# An antibody Fv against an Alistipes specificity domain

The target is a type I restriction-modification DNA specificity domain-containing protein from Alistipes, possibly one domain of it: MTKKGDILLERSGGTKDNPVGRVAYFNENDAYVANNFTQTLRSIGDIESYYLFHFLFYYYKMNKMKIRSMGNQTTGIQNLNMDDYMQIAIPVPPREHQELFISIAKQAEKSKSELRQAIEKIDRVMKSLMQ

The starting binder is an antibody Fv: VH: EVQLVQSGAEVKKPGESLRISCKGSGYTFTSYYIEWVRQMPGKGLEWMGDIYPDDSDTTYSPSFQGHVTISADKSISTAYLQWSSLKASDTAMYYCARVYKPPSSILDYWGQGTLVTVSS VL: DIVMTQTPLSLPVTPGEPASISCKSSQSVLLLANGRYPMTWYLQKPGQSPQLLIYWDSKRFSGVPDRFSGSGSGTDFTLKISRVEAEDVGVYYCQNAVFFQVTFGQGTKLEIK

Modelled complex:
Amino acid sequence: MTKKGDILLERSGGTKDNPVGRVAYFNENDAYVANNFTQTLRSIGDIESYYLFHFLFYYYKMNKMKIRSMGNQTTGIQNLNMDDYMQIAIPVPPREHQELFISIAKQAEKSKSELRQAIEKIDRVMKSLMQ
Amino acid sequence: EVQLVQSGAEVKKPGESLRISCKGSGYTFTSYYIEWVRQMPGKGLEWMGDIYPDDSDTTYSPSFQGHVTISADKSISTAYLQWSSLKASDTAMYYCARVYKPPSSILDYWGQGTLVTVSS
Amino acid sequence: DIVMTQTPLSLPVTPGEPASISCKSSQSVLLLANGRYPMTWYLQKPGQSPQLLIYWDSKRFSGVPDRFSGSGSGTDFTLKISRVEAEDVGVYYCQNAVFFQVTFGQGTKLEIK
């Protein structure tokens, strides 16, 4: 059952230019059941859900070819190897740094005309978080 | 049996070009990343970069970006590490390794190493 | 970039005795799966290429003896050898990887006294 703060991960589908593994943030408390083409991810520990979502969203955008290598394609439909995907390493900075990343990402969502500047800011924050 | 076999030792002069090779066998070469690792004499391991031979997707360490070229020829299951102009500081042992799990860069099989000596 | 710091850099050990090697990362990093850490350990025996010992902070690679164990959390990780044997001589390296950027520790040289 899908809850607010869950992340929906694309397990099957994709295209040549958009490999399987896209993510969406679930922003409502509803009795949803994820379909056969998605996987529900739920944050644990000191990782905030919205931080995890934006990190995985950024990860996908910046590493499409690496994500593609986690897919199996036999008939033109990609199936994400969850064993590989679940090995993605997530930086766990102090909460205030997670909040900073979230605030920059939310600002970018509100203004698409500033998207390039927001991507550059996120990139700098991500590099700082990984040192 | 999975094997990575590297080309033989090289003795070169500063300014010369060089390409060393890493041939994979016993597995589907195009399904795994190959990484290159430098080990300077008496020193530790340094990651140089990787390549996915299927599509030549390549990532470089910032320390080696622009200094080396990583490539692959999937038709002969071979990855390459290449310098256009060697320096004495390039003297080192160079390993290739197969990536078992790409996000974590778990290196399950390693080549035997290629010693490159750059001196006049 | 993540900095990996190993201690000690040199570790003389009497055969049959335990050994312990520490690796500290400059940043806490978790695997998306199961809350494990992306910490990998390698052994480079004299004159040989490195070989995989431990991955996911504590999982032994196929064929690795059970006297080798990995543990740790946050930024602090340990490789333990419960009873050192002559064949364990070499340099041990820890490794972390984030965003396909790989960092090795400086290495710990284990020697028999």
């Amino acid at each position: 059952m899908t809850k607010k703060g869950d992340i929906l991960l694309e397990r099957s589908g994709g295209t040549k230019d958009n490999p399987v593994g896209r993510v969406a943030y679930f922003n409502e408390n509803d009795a949803y059941v994820a379909n056969n083409f998605t996987q529900t991810l739920r944050s644990i520990g000191d990782i905030e859900s919205y931080y995890l979502f934006h990190f995985l969203f950024y990860y996908y955008k910046m590493n499409k070819m690496k994500i593609r290598s986690m897919g199996n394609q036999t008939t033109g439909i990609q199936n994400l190897n969850m064993d590989d995907y679940m090995q993605i390493a997530i930086p766990v900075p102090p909460r205030e740094h997670q909040e900073l990343f979230i605030s920059i990402a939310k600002q970018a969502e509100k203004s698409k005309s500033e998207l390039r500047q927001a991507i550059e800011k996120i990139d700098r924050v991500m590099k700082s978080l990984m040192q | 049996e999975v094997q990575l076999v590297q080309s033989g030792a090289e003795v070169k002069k500063p300014g010369e070009s060089l390409r060393i090779s890493c041939k994979g066998s016993g597995y589907t070469f195009t399904s795994y990343y190959i990484e290159w690792v430098r080990q300077m004499p008496g020193k530790g391991l340094e990651w140089m970069g990787d390549i996915y031979p299927d599509d030549s997707d390549t990532t470089y360490s910032p320390s080696f970006q622009g200094h080396v070229t990583i490539s692959a020829d999937k038709s002969i299951s071979t990855a390459y590490l290449q310098w256009s102009s060697l320096k004495a500081s390039d003297t080192a042992m160079y390993y290739c390794a197969r990536v078992y799990k790409p996000p974590s860069s778990i290196l399950d099989y390693w080549g035997q190493g290629t010693l490159v000596t750059v001196s006049s | 970039d993540i900095v990996m710091t190993q201690t000690p850099l040199s570790l003389p050990v009497t055969p049959g005795e335990p050994a312990s090697i520490s690796c500290k990362s400059s940043q806490s990093v978790l695997l998306l799966a199961n809350g494990r850490y992306p910490m990998t350990w390698y052994l480079q025996k004299p004159g040989q290429s490195p070989q995989l010992l431990i991955y996911w902070d504590s999982k032994r690679f196929s064929g690795v003896p059970d006297r080798f164990s990995g543990s740790g959390s946050g930024t602090d990780f340990t490789l333990k050898i419960s009873r050192v044997e002559a064949e364990d001589v070499g340099v041990y390296y820890c490794q972390n990887a984030v965003f396909f950027q790989v960092t090795f520790g400086q290495g710990t040289k284990l020697e028999i006294k």

The site spans a hydrophobic helical surface from Leu52 to Tyr59, helical residues around Lys66 and Asp84, and a strand from Ala89 to Pro91. Binder residues carry H: or L: for the heavy or light chain, each numbered sequentially; target residues have no prefix.

Every structure and binding outcome here is computed, and none is measured. Each round mutates the reference, the best design so far.

## CDR-L1 along the target backbone

In round 1, the binder with L:L32E and L:G35N is predicted to underperform the reference. L:Leu32 packs against Leu52, Tyr85, Met86 and Ile90 and makes backbone hydrogen bonds to Met86 and Ile88, while L:Gly35 only grazes Ile44. The variant has no reliable pose. Burying a carboxylate among hydrophobic groups is plausibly costly, but the two mutations cannot be separated.

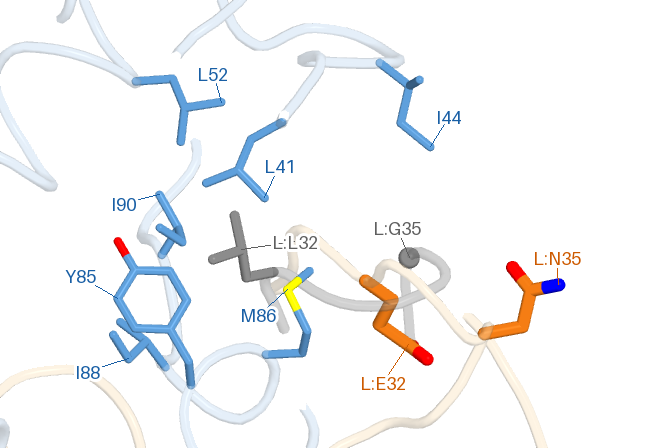
L:L32E and L:G35N near Ile44, Leu52, Met86 and Ile90, with old side chains gray, new ones orange and target residues blue. Each close-up shows one of several predicted models, with close polar atoms joined by dashes; some don't hold up in repeat predictions, and the text doesn't count them.

For the L:L32T variant of round 2, predicted affinity declines. Again the model cannot place the binder confidently. Threonine is uncharged but shorter and more polar than leucine, so it probably fills this hydrophobic pocket poorly.

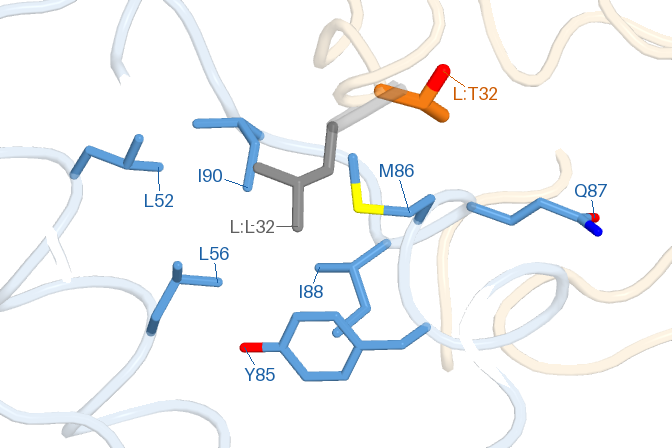
L:L32T laid onto the earlier pose, with Leu52, Tyr85, Met86 and Ile90.

Round 3 brings L:L30A, which strengthens the predicted interaction and becomes the reference. Alanine keeps the backbone hydrogen bond to Ile90 but gives up leucine's packing on Val92. Elsewhere H:Pro102 gains contact with Ser69, while the heavy chain loses hydrogen bonds to Lys66 and Gln87 and some packing on Gln87. The contacts do not explain the gain, though the large side chain appears dispensable.

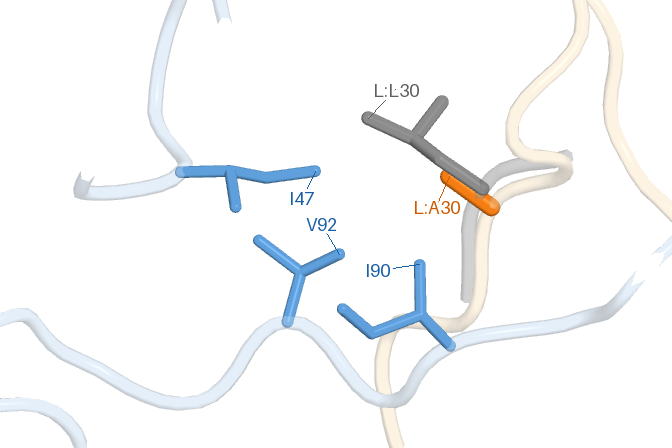
L:L30A beside Ile90 and Val92.

## The Lys66 helix and the light-chain loops

In round 4, H:Y33K ranks below the reference in predicted binding. In CDR-H1, H:Tyr33 packs against Lys66; its replacement puts a positive charge close to that lysine. Repulsion and the loss of the ring are both likely costs.

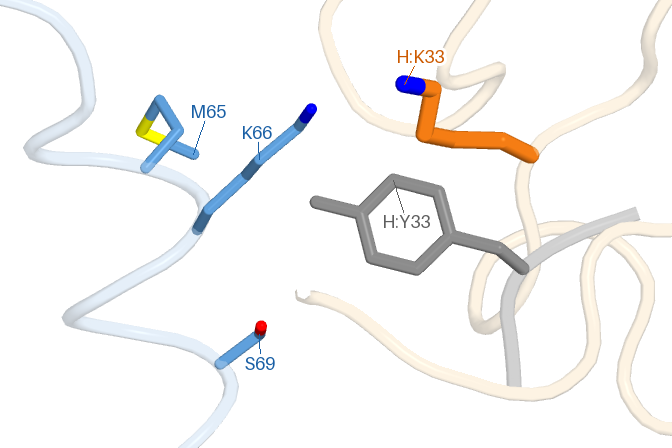
H:Y33K with Met65, Lys66 and Ser69.

Once L:L31N is made in round 5, the binder is expected to grip far more loosely. L:Leu31 lies against Gln87 and Ala89, and with asparagine no dependable pose emerges. A polar amide is presumably a poor substitute for leucine's nonpolar packing.

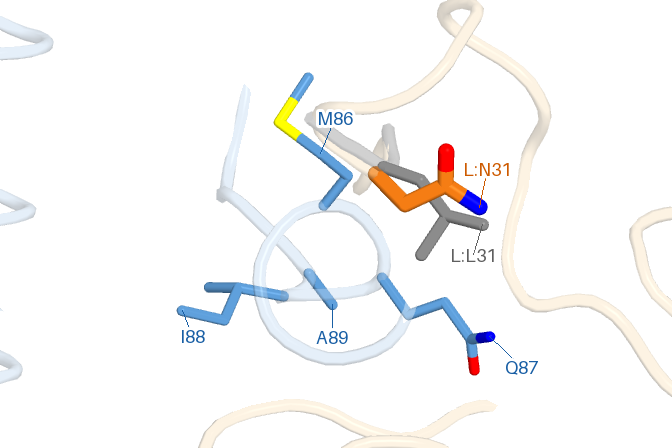
L:L31N beside Gln87 and Ala89.

The round 6 binder, with L:A33K and L:F99L, is predicted to outbind the reference and takes its place. L:Lys33 retains alanine's packing and backbone hydrogen bond with Met86. In CDR-L3, L:Phe99 touches Phe55 and Tyr58, whereas L:Leu99 touches Phe55 and Tyr59. H:Thr59 also regains its hydrogen bond to Lys66. Leucine may sit better between these rings, but neither mutation can be credited alone.

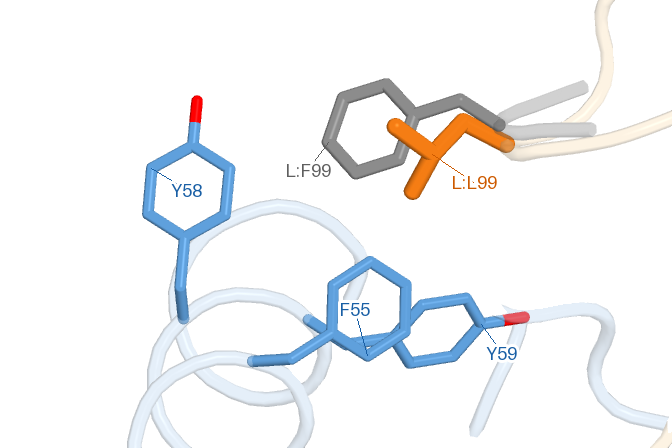
L:F99L among Phe55, Tyr58 and Tyr59.

For round 7's pairing of L:S28M and L:V29W, modelled affinity falls. L:Met28 keeps the backbone hydrogen bond to Val92 and adds packing there. L:Trp29 extends valine's contact with Ala89 to Ile90 and Pro91. However, L:Val98 loses Pro91, L:Leu99 trades Phe55 for Lys66, and L:Leu32 trades Leu56 for Ile90. The added bulk may displace CDR-L3, though either mutation could be responsible.

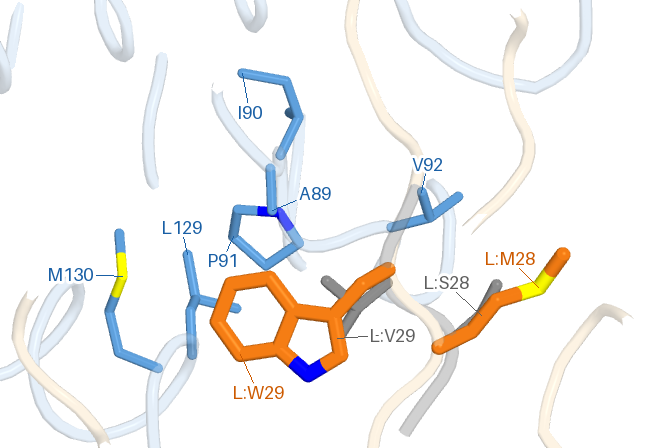
L:V29W and L:S28M along Ala89, Ile90, Pro91 and Val92.

## CDR-H2 at Met65 and Lys66

H:D57A, in round 8, leaves the predicted interaction essentially unchanged, and the reference stands. Alanine still packs on Met65 but cannot form aspartate's salt bridge with Lys66. The H:Thr59 hydrogen bond also goes, while the light chain's first residues gain backbone bonds to Met130. The bridge may contribute little, or these gains may offset it.

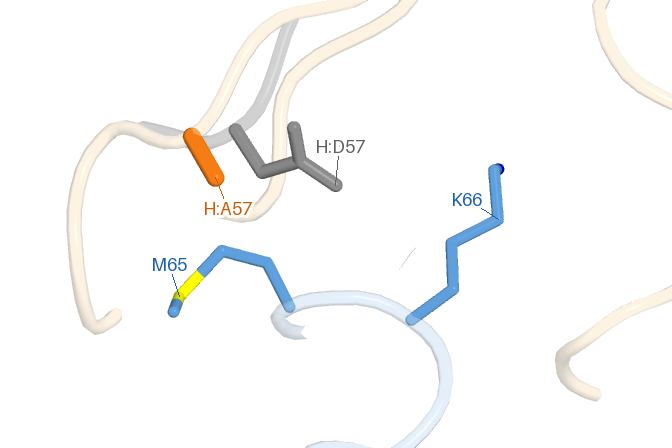
H:D57A with Met65 and Lys66.

In round 9, H:D57S also stands level with the reference in predicted binding and is not retained. Serine keeps the Met65 contact, but the salt bridge and the H:Thr59 hydrogen bond are lost, as is L:Phe100's packing on Tyr59 and Lys66. With no Met130 bonds to compensate, this suggests the charge is optional, perhaps because H:Asp50 also pairs with Lys66.

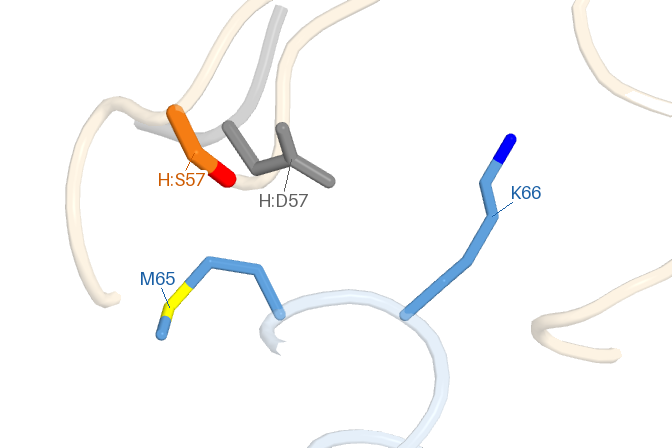
H:D57S with Met65 and Lys66.

With H:D55V in round 10, the binder is expected to hold about as tightly as the reference, which stays. Aspartate only brushes Met65, whereas valine packs against it. The pairing is chemically suitable but seems too peripheral to matter.

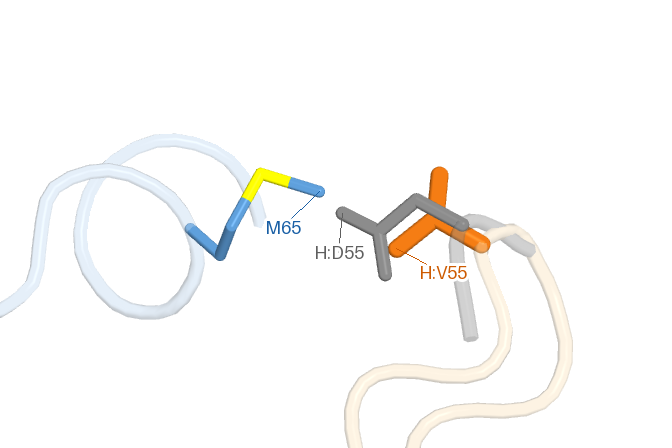
H:D55V next to Met65.

## CDR-L1 and CDR-H3

In round 11, the binder with L:V29L is predicted to fall far short of the reference. Valine rests on Ala89, but leucine contacts Pro91 instead. H:Asp57 and H:Thr59 lose their bonds to Lys66, and H:Pro103 leaves Asp84. Losing those Lys66 bonds is tolerated in rounds 8 and 9, so a shift in how the Fv sits is the likelier cause. Both larger residues tried here accompany a decline, suggesting that valine's compact shape matters.

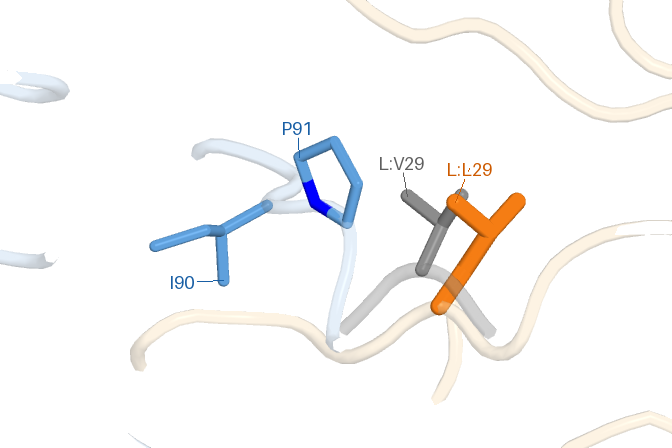
L:V29L near Ile90 and Pro91, with the old binder laid onto the new pose.

For the H:P103Y variant of round 12, computed affinity drops. In CDR-H3, H:Pro103 nestles against Met70, Asp84, Gln87 and Ile88. Tyrosine keeps only Met70 of these, packs on Lys66, and hydrogen-bonds to Ser69 and the backbone of Lys66 and Ile67. Meanwhile Lys66 loses H:Tyr33 and its salt bridge with H:Asp50, and Gln87 loses its hydrogen bond with L:Trp56. The new bonds apparently do not repay those losses.

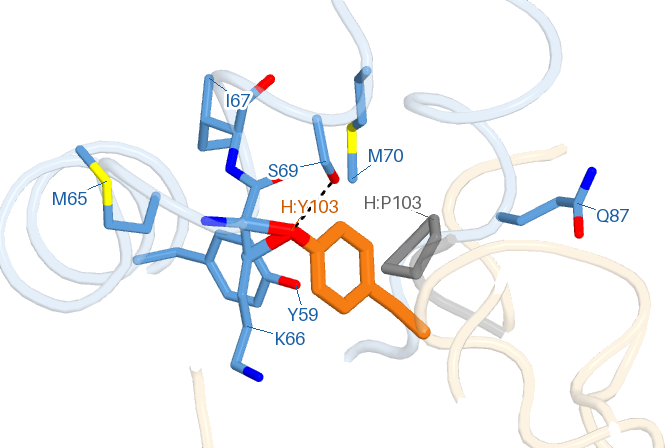
H:P103Y with Lys66, Ile67, Ser69, Met70 and Gln87.

Round 13's L:L32N greatly weakens the predicted interaction. In the reference, L:Leu32 packs among Leu56, Tyr85, Met86 and Ile88; the variant yields no trustworthy pose. Asparagine is close to leucine in size, so this result, alongside glutamate and threonine, points to a need for hydrophobicity.

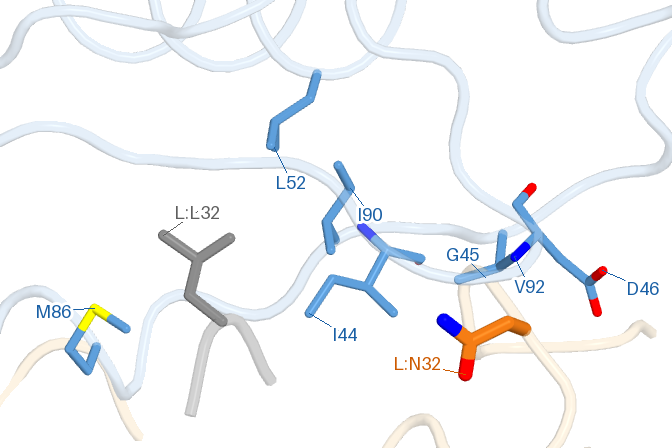
L:L32N laid onto the earlier pose, near Leu52, Met86 and Ile90.

In round 14, H:K101R surpasses the reference in predicted binding and is kept. H:Lys101 makes only glancing contact with Asp83, Asp84 and Gln87. Arginine packs on Asp84 and forms a salt bridge with it, and L:Leu32 gains contact with Ile90. The longer reach and broad guanidinium group probably suit this acidic patch.

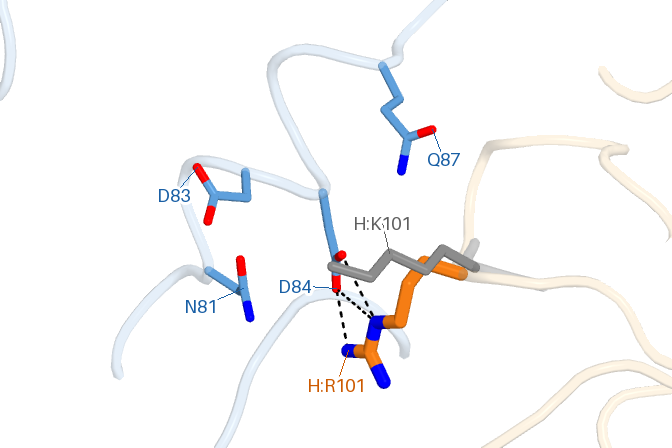
H:K101R with Asn81, Asp83, Asp84 and Gln87.

## The interface as a whole

The best design carries L:L30A, L:A33K, L:F99L and H:K101R: VH: EVQLVQSGAEVKKPGESLRISCKGSGYTFTSYYIEWVRQMPGKGLEWMGDIYPDDSDTTYSPSFQGHVTISADKSISTAYLQWSSLKASDTAMYYCARVYRPPSSILDYWGQGTLVTVSS VL: DIVMTQTPLSLPVTPGEPASISCKSSQSVALLKNGRYPMTWYLQKPGQSPQLLIYWDSKRFSGVPDRFSGSGSGTDFTLKISRVEAEDVGVYYCQNAVLFQVTFGQGTKLEIK

It is predicted to bind far better than the starting Fv, with moderate confidence in the modelled interface.

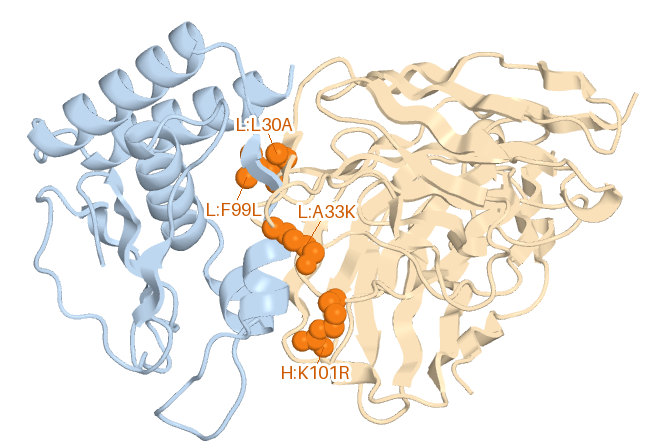
The final complex, with the target pale blue, the binder pale orange and side chains that differ from the start as orange spheres.

The predictions favor a CDR-L1 that hydrogen-bonds to the target backbone between Met86 and Val92, with compact L:Val29, small L:Ala30 and hydrophobic L:Leu31 and L:Leu32. They accommodate L:Leu99 against Phe55 and Tyr59, tested only together with L:Lys33. In the heavy chain they favor H:Tyr33 and H:Asp50 around Lys66, H:Pro103 against Met70 and Ile88, and H:Arg101 opposite Asp84, while H:Asp55 and H:Asp57 appear replaceable. They argue against polar residues in place of L:Leu31 or L:Leu32, larger ones in place of L:Val29 or H:Pro103, and positive charge beside Lys66.